# Nanobody substitutions against a bacterial FecR domain-containing protein

Target sequence: MIGLTTTTTASAIDLRNEDSRGYTVQVTSTAMVKDVELNSMSMSIVVCVGQCSFYVPGVGKVSAEGSDVVRIKNGRIIRVPVPQVALP

Starting nanobody (both chains are numbered sequentially): QVQLQESGGGLVQPGGSLRLSCAASGSIFGILAMGWYRQDPGKGRELVALIRSSGRAYYAGSVKGRFTISRDNAKNTVYLEMSSLKPEDTAVYYCNALKAVNPFDNEHFWGQGTQVTVSS

Modelled complex:
């Protein structure tokens, strides 16, 4: 019963607005679609099962998962992967 | 619901230091992050610093290197050590908790605010 024991881990992704204006971020995944209102100079956290897509009309779109940070600054949206330490 | 109790604000001279505290109580299960926003009169609140339950912290550029956020998970309390204070840091500081309210949604919860004034 291999398929029943394999689940995608839920992620809590930082969503950060460093601009002095607000944005509505459309967050989509296979399980949900929702809007996150992100005020100027603010941060939220988005819970995703697996990967989520973050779309802001007129700004752009990125995908993120795990402990990624999604940052909006200077009218650009980017994903900042959090470095992972591969150890024994 | 969650209650946030702040302390530590006040009047200080430029170059001085203050330590803010915020204790969360009540419905604290599901808090993902805690931190501080600040607000000038007539403006919106802006993020100052925020710390995840894991210990990962974020600082606004204007305070990085001068402020340190820390968390005592056993007490559900966050601290903001503010040093090298400038007149521009004058504001009402609000404790913020970002708490999951169901599996896919979270909400901001706020304290009542504490005044920090940096003036000669």
């Amino acid at each position: 019963m291999i398929g029943l024991t394999t689940t995608t881990t839920a992620s809590a992704i930082d969503l950060r607005n460093e601009d002095s204006r607000g944005y509505t971020v459309q967050v989509t995944s296979t399980a949900m679609v929702k809007d996150v209102e992100l005020n100027s100079m603010s941060m939220s956290i988005v819970v995703c099962v697996g990967q989520c897509s973050f779309y802001v009309p007129g700004v752009g779109k990125v995908s993120a998962e795990g402990s990624d940070v999604v940052r909006i600054k200077n009218g650009r949206i980017i994903r900042v992967p959090v470095p992972q330490v591969a150890l024994p | 619901q969650v209650q946030l109790q702040e302390s530590g604000g006040g009047l200080v001279q430029p170059g001085g230091s203050l330590r803010l505290s915020c204790a969360a109580s009540g419905s604290i299960f599901g808090i993902l992050a805690m931190g501080w926003y600040r607000q000038d009169p007539g403006k919106g609140r802006e993020l100052v610093a925020l710390i995840r339950s894991s210990g990962r912290a974020y600082y606004a550029g204007s305070v990085k290197g001068r402020f340190t956020i820390s968390r005592d998970n056993a007490k559900n309390t966050v601290y903001l050590e503010m040093s090298s204070l400038k007149p521009e840091d004058t504001a009402v500081y609000y404790c913020n908790a970002l708490k999951a309210v169901n599996p896919f949604d979270n909400e901001h919860f706020w304290g009542q605010g504490t005044q920090v004034t940096v003036s000669s």

All structures and binding effects here are computed predictions, not experimental findings.

## Arg52 to Thr and Asp105 to Gly

What follows from removing a charge each from CDR2 and CDR3?

Prediction: The pair is expected to hurt greatly. In the starting design, Arg52 forms a salt bridge with the target's Asp14, hydrogen-bonds to its Ala12 backbone and rests against its Ile45. Asp105 pairs with the target's Lys34. Neither replacement can form a salt bridge, which may explain why no reliable complex emerges.

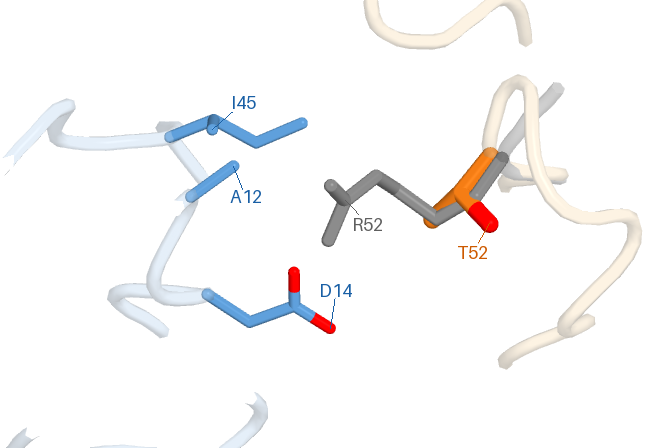
Arg52 to Thr is overlaid on the earlier pose near target Ala12, Asp14 and Ile45, with the old side chain gray, the new orange and target residues blue. These views use one predicted model apiece and draw its polar contacts as dashes; some don't hold up in repeat predictions, and the text doesn't count them.

## Tyr58 to Thr, Phe104 to His and Asp105 to Tyr

How does rearranging the aromatic residues of CDR2 and CDR3 affect the candidate?

Prediction: It should hurt badly, leaving the binding geometry uncertain. Tyr58 lies against the target's Arg16, while Phe104 contacts its Met32 and hydrogen-bonds through the backbone to its Lys34. Threonine offers less surface, histidine is more polar, and tyrosine lacks Asp105's charge. Any could contribute.

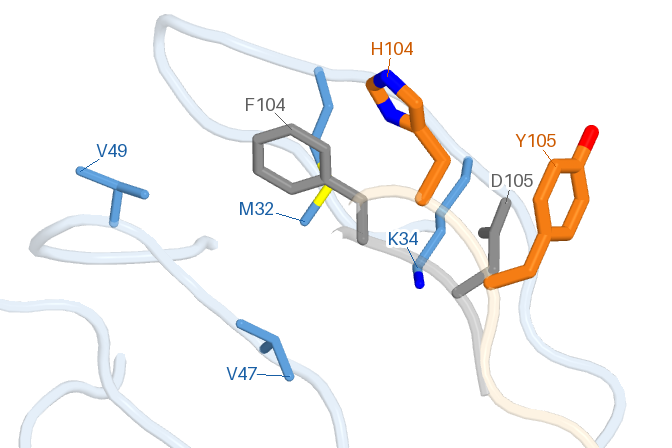
Phe104 to His and Asp105 to Tyr are overlaid on the earlier pose near target Met32, Lys34, Val47 and Val49.

## Ala33 to Val, Leu98 to Phe and Phe104 to Gln

What if CDR1 and CDR3 each gain a larger side chain while position 104 turns polar?

Prediction: These substitutions are expected to hurt severely, and the candidate has no dependable pose. Ala33 grazes the target's Ile45, and Leu98 sits against its Ser44 and Ile45. Enlarging both may crowd that strand, while glutamine is probably a poorer partner for the target's Met32.

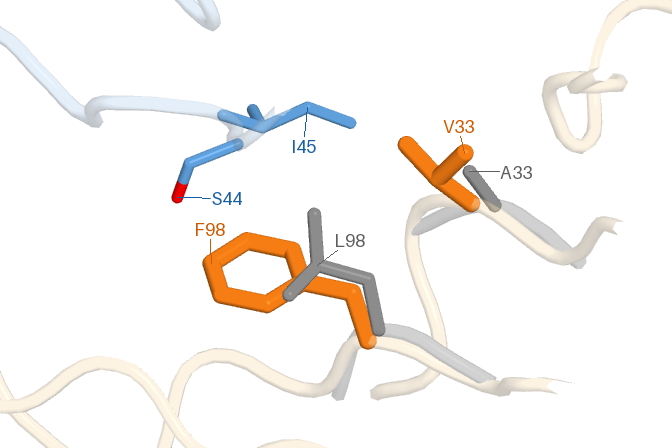
Leu98 to Phe and Ala33 to Val are overlaid on the earlier pose beside target Ser44 and Ile45.

## Leu32 to Phe, Tyr58 to Asp and Asn106 to Ala

How does this change across all three CDRs fare?

Prediction: It is likely to hurt a great deal, with placement on the target unresolved. Leu32 touches the target's Ile45, and Asn106 hydrogen-bonds to that residue's backbone, which alanine's side chain cannot do. Aspartate could in principle attract the target's Arg16, but it sacrifices Tyr58's broad ring.

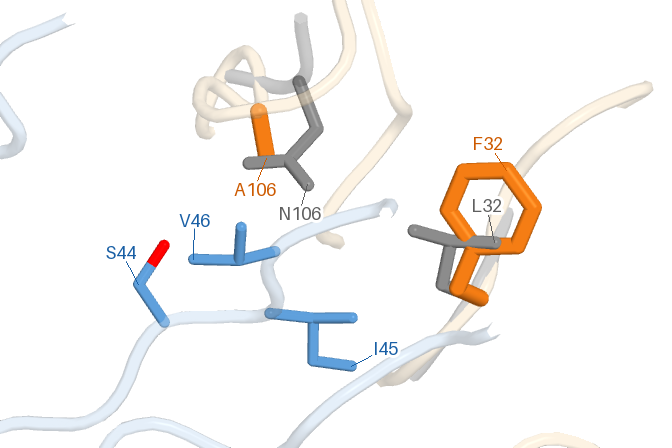
Leu32 to Phe and Asn106 to Ala are overlaid on the earlier pose near target Ser44, Ile45 and Val46.

## Tyr58 to Thr and Asp105 to Gly

What happens when these CDR2 and CDR3 side chains both shrink?

Prediction: Shrinking them is expected to hurt sharply. The candidate gives up the ring against the target's Arg16 and the charge facing its Lys34, and no convincing complex forms. Either loss could be responsible.

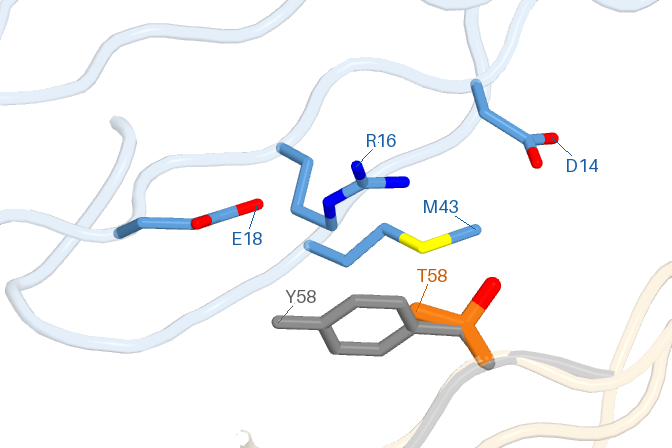
Tyr58 to Thr is overlaid on the earlier pose near target Asp14, Arg16, Glu18 and Met43.

## Leu32 to Phe, Arg52 to Gly and Tyr58 to Pro

What comes of a ring in CDR1 with glycine and proline in CDR2?

Prediction: The combination should hurt heavily, and its pose is unreliable. It removes the side chains meeting the target's Asp14 and Arg16 and adds bulk by its Ile45. Flexible glycine and rigid proline may also distort CDR2.

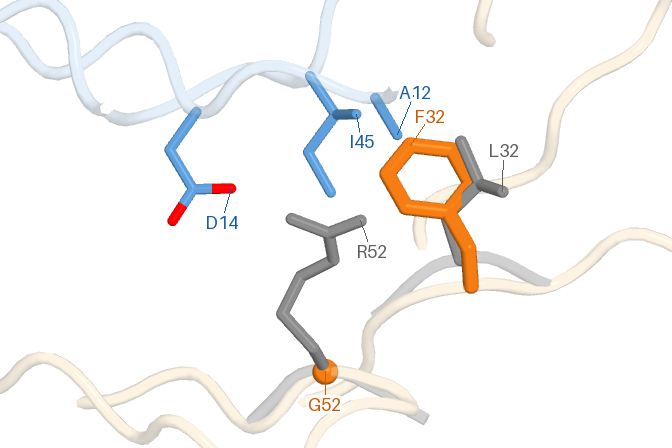
Leu32 to Phe and Arg52 to Gly are overlaid on the earlier pose near target Ala12, Asp14 and Ile45.

## Leu98 to Ala and Asn106 to Arg

How does CDR3 respond to one shorter and one longer side chain?

Prediction: This is expected to hurt greatly, with no trustworthy binding geometry. Both original residues meet the target's Ile45. Alanine probably leaves a gap there, and arginine may be too long to reproduce asparagine's hydrogen bond. The starting sequence remains the working design.

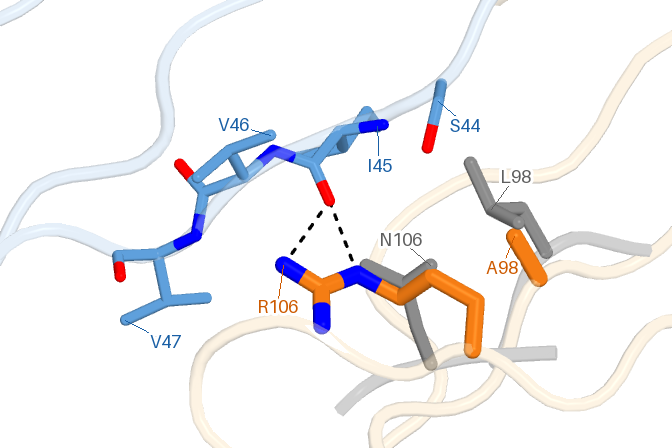
Asn106 to Arg and Leu98 to Ala are shown with target Ser44, Ile45, Val46 and Val47.

## Leu98 to Gln and Phe104 to Pro

What do an amide and a proline do in CDR3?

Prediction: Together they are expected to help, and both enter the working design. Gln98 still contacts the target's Ser44 and adds hydrogen bonds to its Met43 and Ile45 backbones. Pro104 lacks the earlier hydrogen bond but nestles against the target's Val27, Met32 and Lys34, perhaps stiffening the loop as well.

Elsewhere, the binder's Ala33, Tyr58 and Pro103 gain contacts with the target's Ile45, Met43 and Val47, respectively. The binder's His108 loses its hydrogen bond to that methionine's backbone.

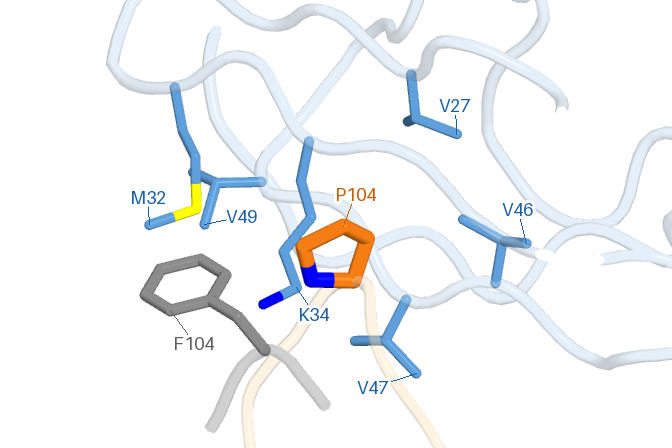
Phe104 to Pro is shown with target Val27, Met32, Lys34, Val46, Val47 and Val49.

## Ser54 to Glu, Tyr58 to Trp and Asn106 to Ser

How do two larger CDR2 residues and a smaller CDR3 residue perform?

Prediction: The trio should help, and all three are carried forward. Trp58 keeps contact with the target's Arg16 and trades its Met43 for Glu18. A broad aromatic face plausibly suits arginine's flat, charged end. Ser106 preserves the hydrogen bond to the target's Ile45 backbone. Ser54 only brushed the target's Leu87, and Glu54 has no lasting contact.

The binder's Pro104 gains a backbone hydrogen bond with the target's Val47, although some packing on its Met43 and Ile45 disappears. No single substitution can take the credit.

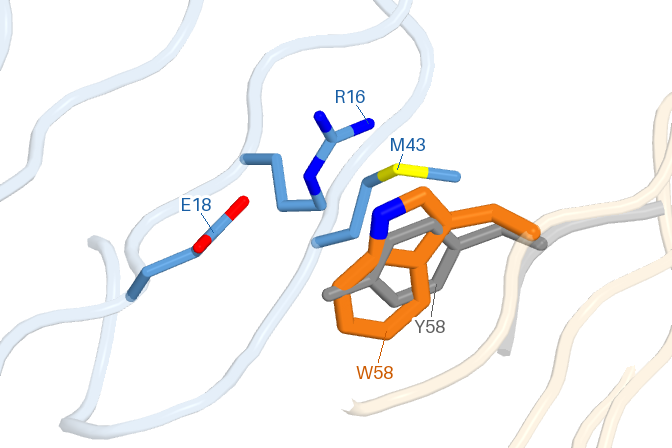
Tyr58 to Trp is shown with target Arg16, Glu18 and Met43.

## Arg52 to Pro, Asp105 to Tyr and His108 to Leu

What if these CDR2 and CDR3 positions become more hydrophobic?

Prediction: The change is expected to hurt severely, leaving no credible pose. Proline cannot reproduce Arg52's bonds to the target's Ala12 and Asp14, and leucine cannot replace His108's hydrogen bond to its Ser44. Asp105 now only skims the target's Lys34 and Val36, so the other losses may matter more.

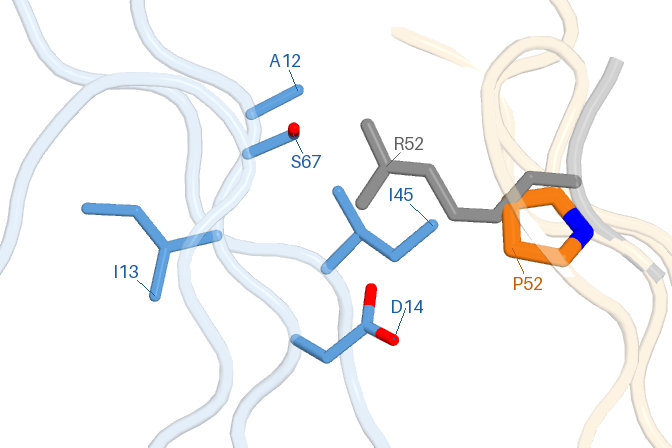
Arg52 to Pro is overlaid on the earlier pose near target Ala12, Ile13, Asp14, Ile45 and Ser67.

## Arg56 to Thr and Pro103 to Ile

What is the effect of a branched side chain in each of CDR2 and CDR3?

Prediction: The pair is likely to hurt greatly. Arg56 forms a second salt bridge to the target's Asp14 and hydrogen-bonds to its Ser67 backbone, whereas Thr56 makes no persistent contact. Ile103 touches the target's Val47 as proline does. Losing arginine is thus the likelier cause, though a looser CDR3 could contribute.

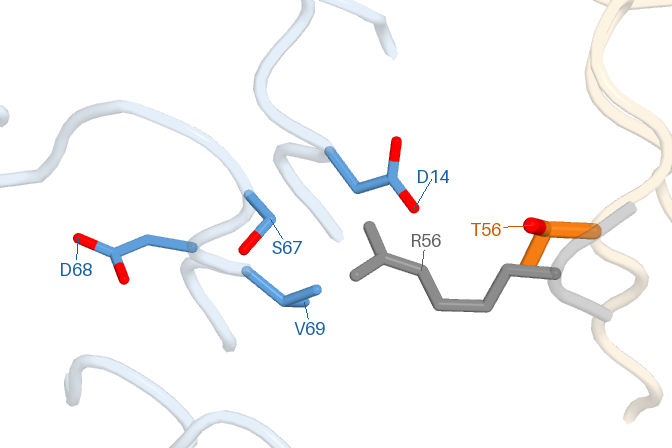
Arg56 to Thr is shown with target Asp14, Ser67, Asp68 and Val69.

## Leu32 to Trp, Arg56 to Met and Asp105 to Tyr

How does a large, uncharged replacement in each CDR fare?

Prediction: These are expected to hurt badly, and the complex becomes uncertain. Methionine has much of arginine's length but no charge to offer the target's Asp14. Tryptophan may crowd its Ile45, and tyrosine adds bulk near its Lys34 and Val36.

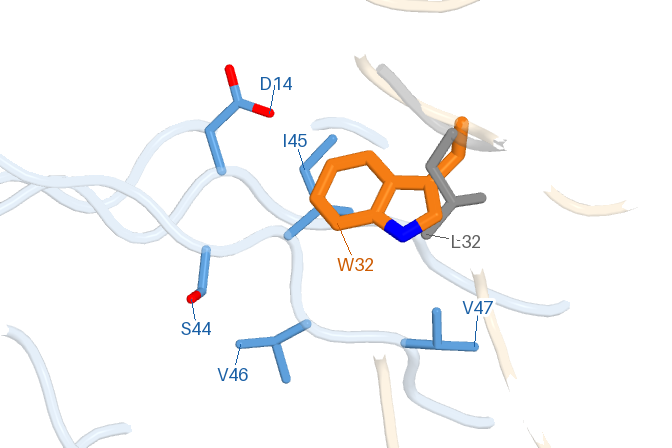
Leu32 to Trp is overlaid on the earlier pose near target Asp14, Ser44, Ile45, Val46 and Val47.

## Leu32 to Ser and Arg52 to Gln

What do neutral, polar residues bring to CDR1 and CDR2?

Prediction: They should hurt considerably, with no dependable pose. Glutamine can donate hydrogen bonds but cannot form Arg52's salt bridge with the target's Asp14. Serine offers little nonpolar surface to its Ile45.

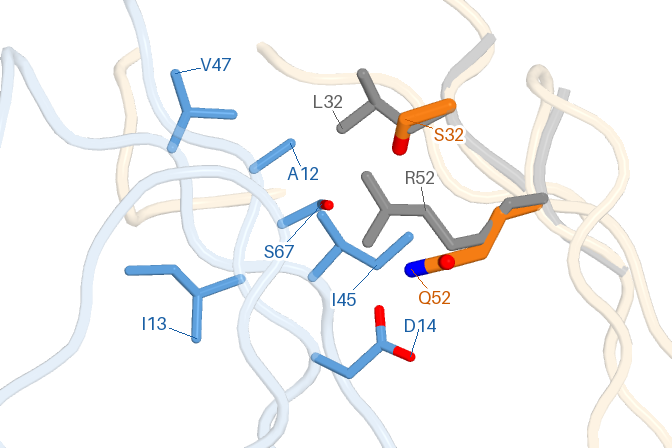
Arg52 to Gln and Leu32 to Ser are overlaid on the earlier pose near target Ala12, Asp14, Ile45 and Val47.

## Leu32 to Phe and Asp105 to Glu

What about enlarging these CDR1 and CDR3 residues while keeping their character?

Prediction: This is expected to hurt, though less drastically. Phe32 retains contact with the target's Ile45 and reaches its Val47, while Glu105 settles against its Val36. The contacts do not explain the decline, and the working design stands.

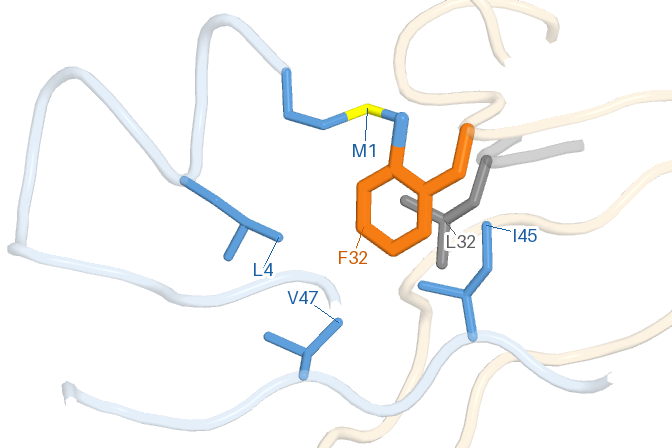
Leu32 to Phe is shown with target Met1, Leu4, Ile45 and Val47.

## Ile28 to Thr, Gln98 to Leu and Val101 to Thr

What follows from adding threonines to CDR1 and CDR3 and restoring Leu98?

Prediction: The set is expected to help, and it joins the working design. Neither threonine has a steady target contact, nor did the residues they replace. Leu98 rests on the target's Ile45, giving up glutamine's backbone hydrogen bonds and its contact with the target's Ser44.

The pose shifts. The binder's Leu47 and Leu50 gain packing on the target's Met43 and Ile45, respectively, while its Arg56 approaches the like-charged target Arg16. The binder's Leu32 leaves the target's Ile45, and framework Tyr37 loses its bond and packing at the target's Met43 and Ser42. The new hydrophobic packing may outweigh these costs, but no substitution is isolated.

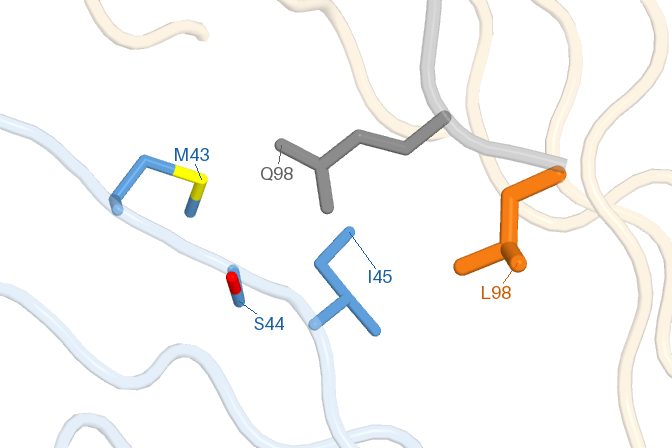
Gln98 to Leu is shown with target Met43, Ser44 and Ile45.

## Leu98 to Met, Pro103 to Met and Ser106 to Phe

How does CDR3 fare with two methionines and a phenylalanine?

Prediction: They are expected to hurt greatly, leaving the pose unresolved. Leu98 meets the target's Ile45, Pro103 its Ala10 and Val47, and Ser106 its Val47. The replacements may overfill this patch or loosen the loop.

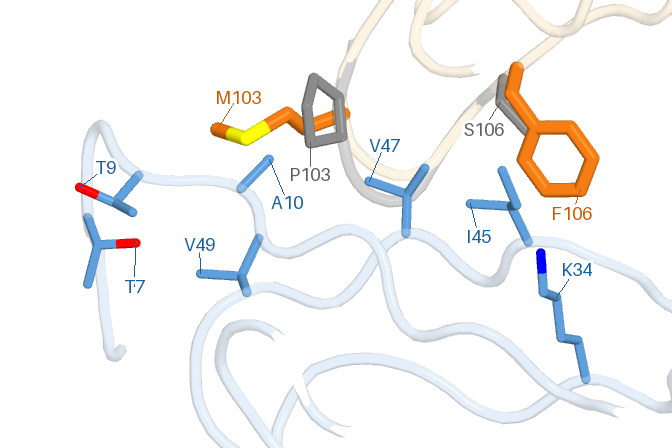
Pro103 to Met and Ser106 to Phe are overlaid on the earlier pose near target Ala10, Ile45, Val47 and Val49.

## What the predictions favor

The best design carries Ile28 to Thr, Ser54 to Glu, Tyr58 to Trp, Val101 to Thr, Phe104 to Pro and Asn106 to Ser. It is predicted to be far better than the start, with a confidently modelled interface.

Final nanobody: QVQLQESGGGLVQPGGSLRLSCAASGSTFGILAMGWYRQDPGKGRELVALIRSEGRAWYAGSVKGRFTISRDNAKNTVYLEMSSLKPEDTAVYYCNALKATNPPDSEHFWGQGTQVTVSS

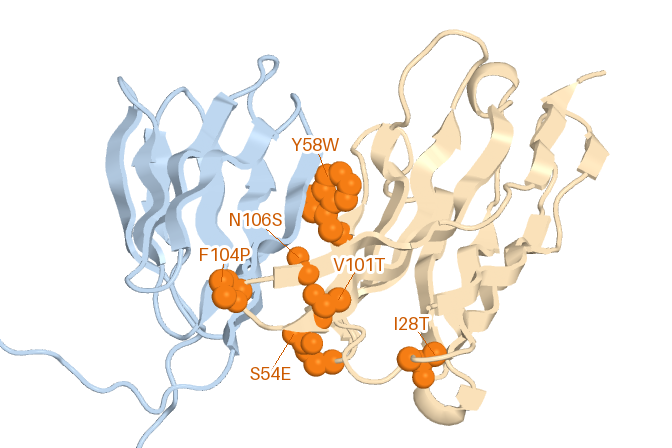
The final complex shows the target in pale blue, the binder in pale orange and side chains differing from the start as orange spheres.

The predictions favor two binder arginines, Arg52 and Arg56, paired with the target's Asp14 and bonded to its Ala12 and Ser67 backbones. They also favor a large aromatic at binder position 58, where tryptophan covers the target's Arg16, Ser42 and Met43.

The target's hydrophobic Met43 and Ile45 are served by the binder's Leu47, Leu50 and Leu98, although glutamine is also accommodated at 98. Compact residues suit the CDR3 tip: Pro103 meets the target's Ala10 and Val47, Pro104 its Ala31, Met32 and Val49, and Ser106 its Val47.

The predictions discourage removing either arginine, dropping the aromatic at 58, or adding bulk at binder positions 32 and 106. Every candidate replacing the binder's Leu32 or Asp105 also fares worse, though neither is a main contact in the final complex. Because substitutions always come in groups, these preferences remain inferences.